# Fitting a helical minibinder to universal stress protein A

A tryptophan sits partway along a helix of bacterial universal stress protein A, its broad indole ring in the company of small alanines, leucines and a valine. What should a binder set against such a surface? We follow a 64-residue minibinder with two helices, one substitution at a time. Every structure and binding outcome here is a computational prediction, and none comes from an assay.

Target sequence: MITIMPETEDNVLAVKATEMLTSEDYEAVFIPQLKQMIAQFGKIRVLFYLDKNFTGWELGAAWDDAVFGLQHRHDFEKVAVVGDQQWVAWATKVGSYFMDGQGATYKLSEFQDAVDWIKQ

Starting binder: MSELEMLKAQLNGIKAMEREFERRLKALEESGKYSEEFLNIVRLAIEIIKKIAKDLEEEIKALQ

Here is the predicted structure of the unmutated complex.
């Protein structure tokens, strides 16, 4: 499940991921929001908060994420991934291949540092 | 679960994603509905997945 976090403002989209991310989460929530913000701001920043209960992606959601991210790889100037789970390093490696901009990884306890960084 | 066991599980997951993306690319190519520009984006995604799998294999070897 994807929910939009209150830290979202201006060209920064902050989202919280819980449990399994599905194709519906991407198609109904994440992708429409990204398209709207890219159209409005040109270059955007994304913070992914991977909740302690986050378990991964459906393969369809992974497909949607990879394709959309690569189609728009020039539109992302900063991406932060926040989470304590061991596959977070994998998500950071994937993110760094997607974009011209900067990527960073934070622990759940470092959430405010990630928010400060993404808004710099 | 040990660090080695977790890395091997991650490698299995990334290999499954690689196979699924290759399968989907084949279907897109056979459909004839998609531009070469779009198909090249999908090929880039598969290339990135393969690089991550290779990096993960190297991490696993370093622990053995």
């Amino acid at each position: 499940m994807i929910t939009i976090m209150p830290e979202t403002e201006d060209n920064v989209l902050a989202v919280k991921a819980t449990e399994m991310l599905t194709s519906e989460d991407y198609e109904a929530v994440f992708i429409p929001q990204l398209k709207q913000m890219i159209a409005q701001f040109g270059k955007i920043r994304v913070l992914f908060y991977l909740d302690k209960n986050f378990t991964g992606w459906e393969l369809g959601a992974a497909w949607d994420d990879a394709v959309f991210g690569l189609q728009h790889r020039h539109d992302f100037e900063k991406v932060a991934v926040v989470g304590d789970q061991q596959w977070v390093a994998w998500a950071t490696k994937v993110g760094s291949y997607f974009m011209d901009g900067q990527g960073a990884t934070y622990k759940l306890s470092e959430f405010q540092d990630a928010v400060d960084w993404i808004k710099q | 679960m040990s660090e080695l066991e977790m890395l091997k599980a991650q490698l299995n997951g990334i290999k499954a994603m690689e196979r699924e993306f290759e399968r989907r690319l084949k279907a897109l190519e056979e459909s004839g509905k998609y531009s070469e520009e779009f198909l090249n984006i999908v090929r880039l995604a598969i290339e990135i997945i393969k690089k991550i799998a290779k990096d993960l294999e190297e991490e696993i070897k370093a622990l053995q």

Each variant is compared with the parent sequence, meaning the best design so far. Substitutions are always in the binder.

## The middle of each helix

Does the M17E variant bind less well than the parent sequence? Yes, it is predicted to. A flexible, nonpolar methionine in the first helix becomes a charged glutamate. Neither design can be placed reliably on the target, so contacts cannot explain the decline. M17 stays.

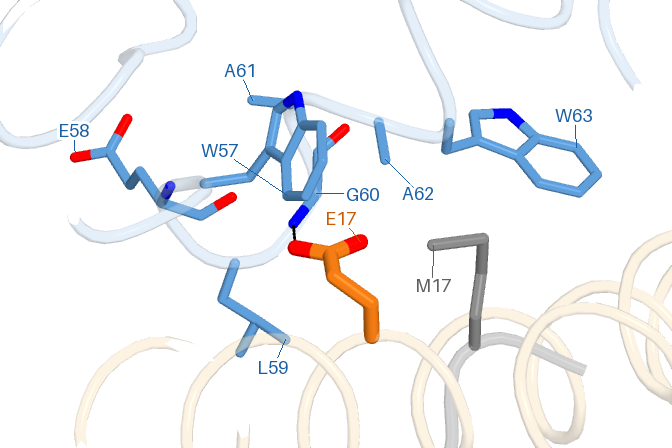
M17E near target residues W57 to W63, with the old side chain in gray, the new one in orange and the target's residues in blue. Only one of the repeated predictions is pictured each time, with dashes for its possible hydrogen bonds; the discussion ignores those that don't recur across predictions.

How should we characterise L44E? Predicted binding improves greatly. With leucine at this second-helix position, the binder has no dependable placement. With glutamate it settles onto the target, lying against L70 and forming a salt bridge with R73. Glutamate plausibly suits this spot because its methylene groups can meet a leucine while its carboxylate pairs with an arginine. This variant becomes the parent sequence.

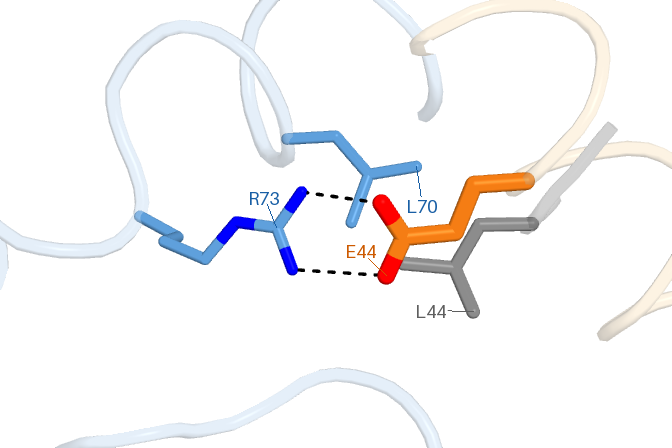
L44E with target residues L70 and R73.

## Along the first helix

Does Q10V make the binder less effective? No, it is predicted to be about equally effective. Glutamine rests against the target's W90, whereas the shorter valine only grazes W87. Elsewhere, binder I14 gains contact with target V94, and binder F38 leaves target Q71. These changes may offset one another, and Q10 stays.

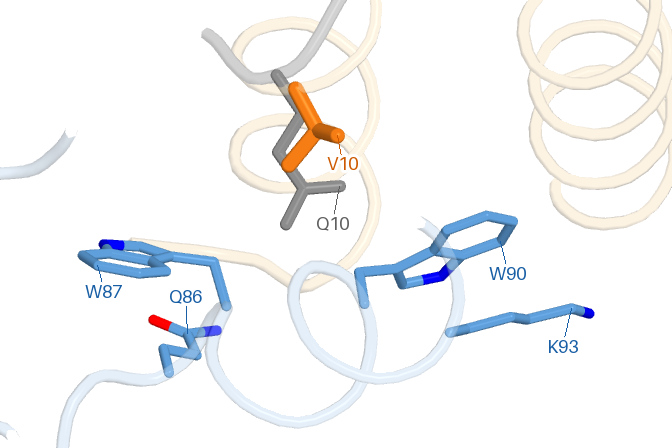
Q10V with target residues Q86, W87, W90 and K93.

Does M17L improve binding? No, modelled binding is worse. Methionine touches the target's L59 and A62, while leucine keeps only A62. Both side chains are hydrophobic, so the difference probably lies in the reach of methionine's unbranched chain. We keep M17.

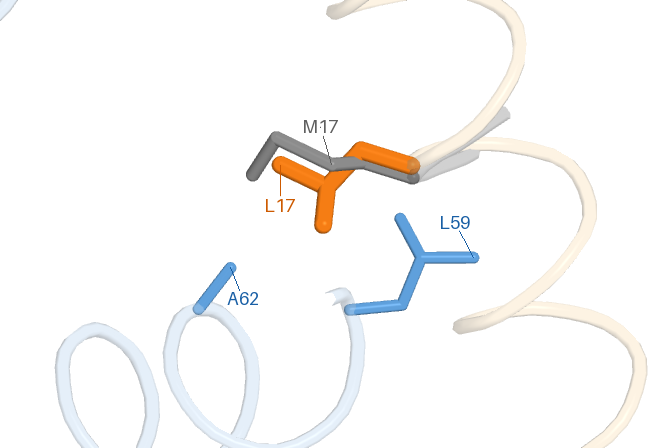
M17L with target residues L59 and A62.

Would F21E make the binder better? Probably not; the prediction is far worse. Phenylalanine covers the target's A62, W63 and A66, and with glutamate the binder no longer finds a convincing position. The likely cost is twofold: a ring is lost, and a charge faces a nonpolar patch. F21 remains.

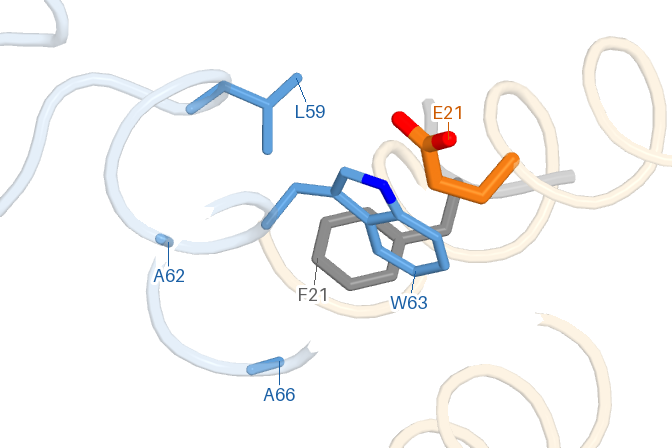
F21E with target residues L59, A62, W63 and A66.

## Midway along the second helix

Is I49L good or bad for binding? Neither, according to the prediction. Isoleucine makes no lasting contact with the target here, and nor does its isomer leucine. Binder M17 picks up contact with target W90, without evident benefit, so the parent sequence stands.

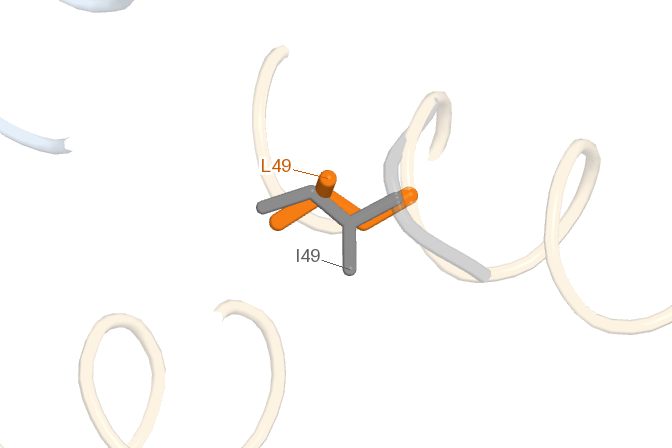
I49L, with no target residue near enough to be drawn.

## Facing the target helix that carries W63

Does the F21W variant bind less well than the parent sequence? Yes, predicted binding is much poorer. Tryptophan meets the same target residues as phenylalanine, A62, W63 and A66, so the contacts alone do not explain the loss. Perhaps the larger ring fits the available space badly. Phenylalanine is retained.

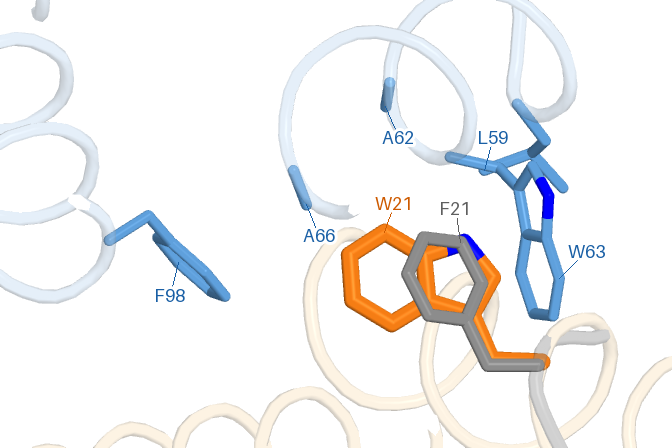
F21W with target residues L59, A62, W63, A66 and F98.

How would you describe the effect of F38M? It impairs computed binding. In the second helix, phenylalanine spans the target's V67 and Q71, but methionine holds only V67. Binder I41 gains contact with V67, while the distant binder residues L56 and E59 both lose target K93. The ring may help seat the whole helix, and F38 stays.

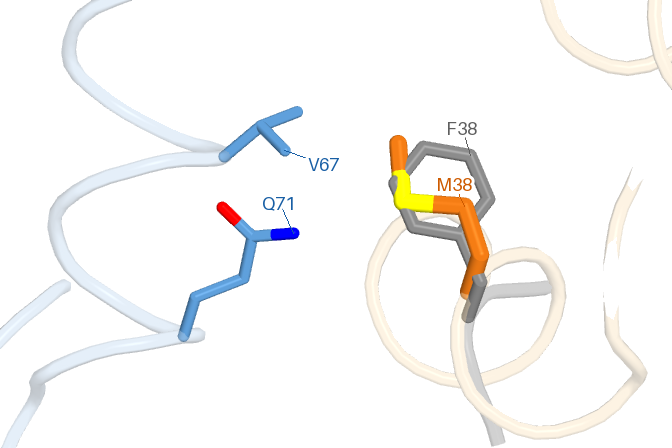
F38M with target residues V67 and Q71.

Does R24Y render the binder less effective? Yes, far less effective in the prediction. This first-helix arginine lies against the target's W63, and the tyrosine variant has no trustworthy bound arrangement. Arginine can bend along an indole and offer it a positive charge, which a rigid, neutral tyrosine presumably cannot mimic. We keep R24.

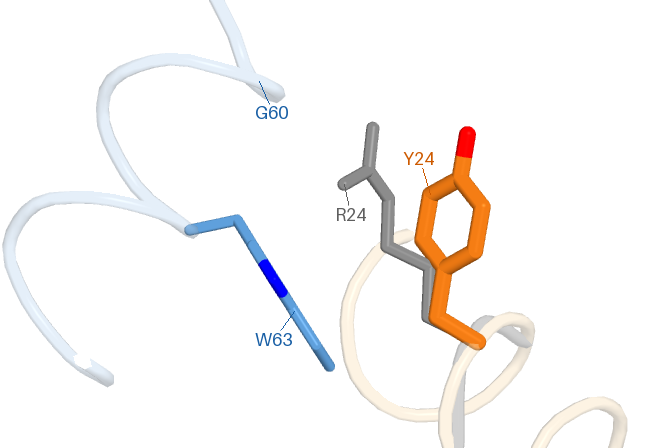
R24Y laid onto the pose of the parent sequence, with target residues G60 and W63.

## Opposite the target's Q86

Does M6V make the binder bind better? No, predicted binding stays about the same. Methionine, early in the first helix, touches the target's Q86, whereas valine has no persistent partner. That contact appears to be worth little, and the substitution is not carried forward.

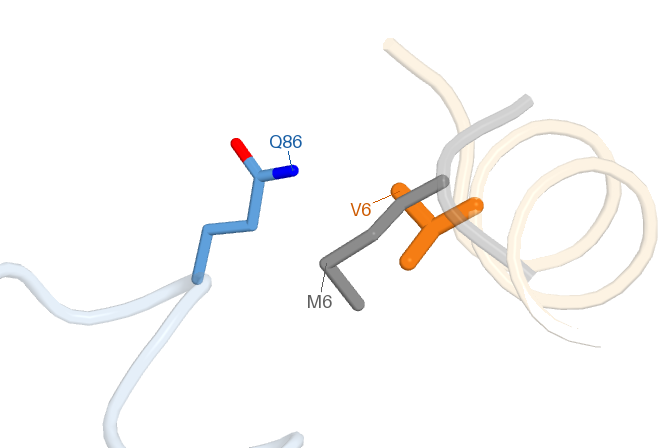
M6V with target residue Q86.

Would M6K be an improvement? Probably not; it is modelled as worse. Lysine also gives up target Q86, but valine does so without penalty, so the lost contact is not a sufficient explanation. The added positive charge may be responsible. The parent sequence is unchanged.

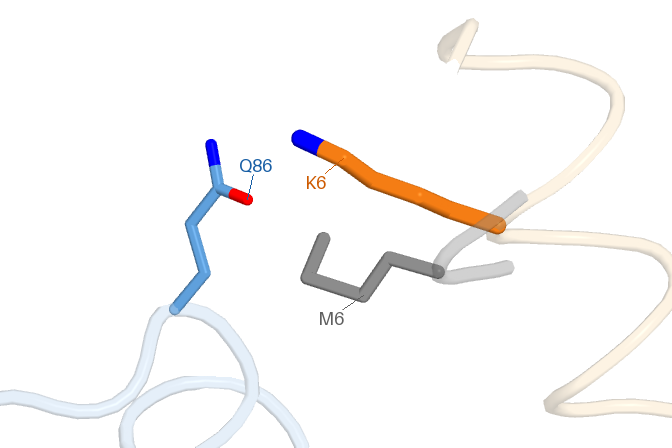
M6K with target residue Q86.

Good or bad for binding: M6I? Neither, as computed. Isoleucine likewise fails to keep methionine's contact with target Q86. Together, these variants suggest that the position accepts several nonpolar shapes more readily than lysine. M6 remains.

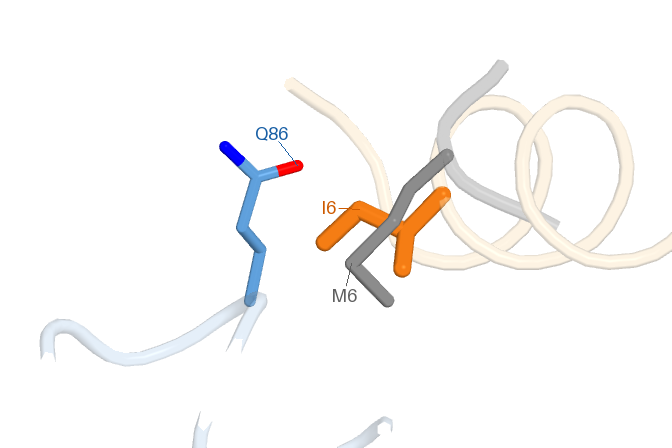
M6I with target residue Q86.

## From the target's W57 loop to A66

Does the G13Y variant bind less well than the parent sequence? No, it is predicted to bind better. Glycine has no side chain and makes no sustained contact here. Tyrosine reaches from the first helix to the target's L59 and W90 and forms a hydrogen bond with the backbone of W57. Binder A16 also comes against target L59. A ring with a polar tip seems well suited to nonpolar side chains bordering a loop. G13Y joins L44E in the parent sequence.

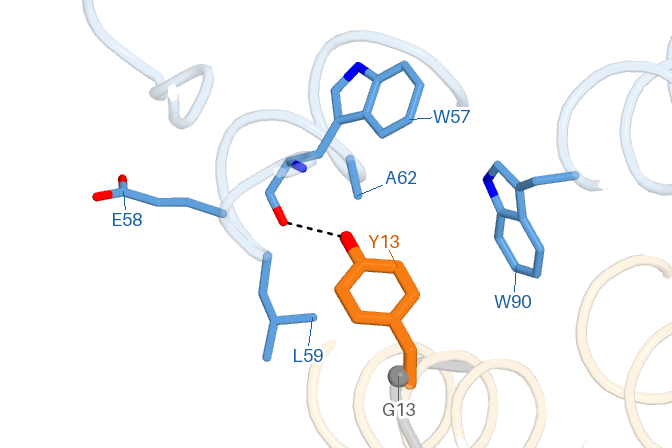
G13Y with target residues W57, E58, L59, A62 and W90.

What is the binding outcome of F21V? A large predicted loss. Valine keeps the target's W63 but loses A62 and A66, and binder A16 parts from target L59. With glutamate, tryptophan and valine all faring much worse, we can infer that this position depends on phenylalanine's size and shape as well as its nonpolar character. F21 stays.

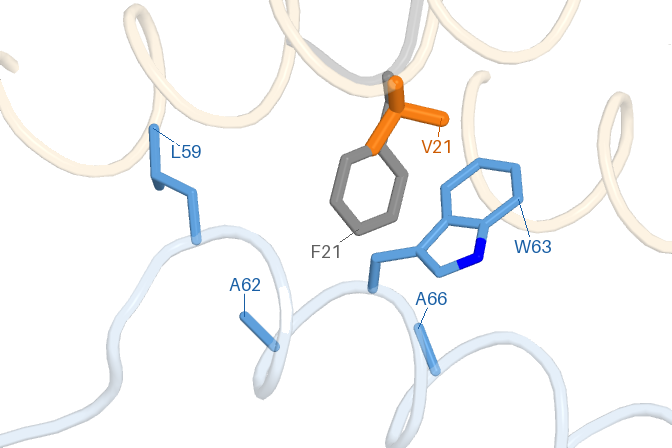
F21V with target residues L59, A62, W63 and A66.

## Around the target's W90 and K93

Does E59H leave the binder less effective? No, it is expected to be about as effective. Glutamate, late in the second helix, forms a salt bridge with the target's K93, which histidine merely brushes. Binder D55 takes over that bridge and gives up its hydrogen bond to target Y97. The neighbouring acid may be compensating. We retain E59.

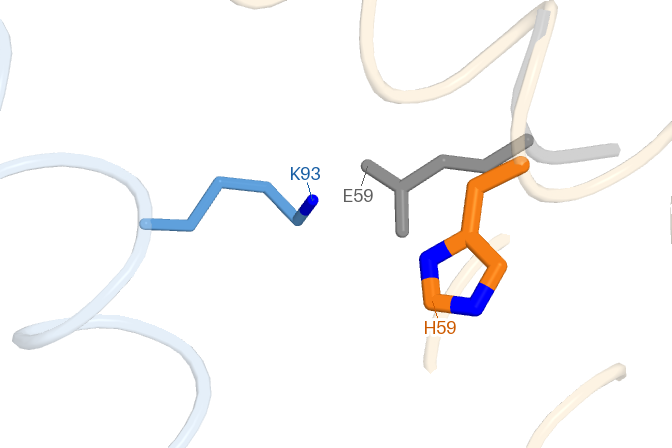
E59H with target residue K93.

Does Q10F strengthen binding? No, the prediction hardly moves. Where glutamine touches the target's W90, phenylalanine meets W87, W90 and V94. Binder M1 gains a backbone hydrogen bond to target Q86, and binder M6 and L7 reach target W87 and W90, respectively. However, binder Y13, F38 and L56 lose their respective contacts with target W90, Q71 and K93. The new packing seems to come at the expense of the old, and Q10 stays.

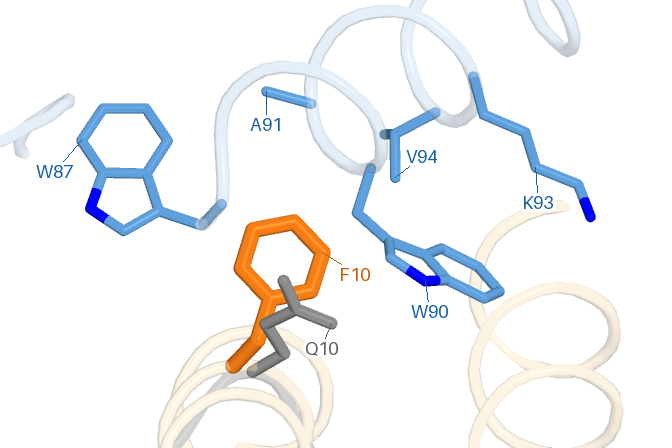
Q10F with target residues W87, W90, A91, K93 and V94.

## The whole interface

The best design is L44E+G13Y. It has a confidently modelled interface and is predicted to bind far better than the starting binder.

Final binder: MSELEMLKAQLNYIKAMEREFERRLKALEESGKYSEEFLNIVREAIEIIKKIAKDLEEEIKALQ

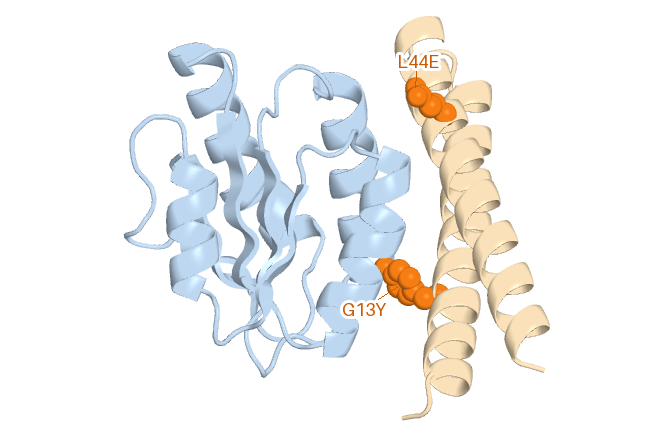
The final complex, with the target in pale blue, the binder in pale orange and the side chains of binder Y13 and E44 as orange spheres.

So what does this target want? On the binder's first helix, the predictions favor tyrosine at 13 to meet the target's W57 backbone, L59 and W90, and methionine at 17 to span target L59 and A62. Around target W63, they favor phenylalanine at 21 and arginine at 24. On the second helix, they favor phenylalanine at 38 against target V67 and Q71, and above all glutamate at 44 beside target L70 and R73. Binder I41, I48 and I52 add nonpolar packing in the model, although no variant tests them.

Binder positions 6, 10, 49 and 59 tolerate some change without predicted gain. The predictions argue against lysine at 6, glutamate or leucine at 17 and methionine at 38, and most strongly against tyrosine at 24 or a charged, smaller or bulkier replacement for F21.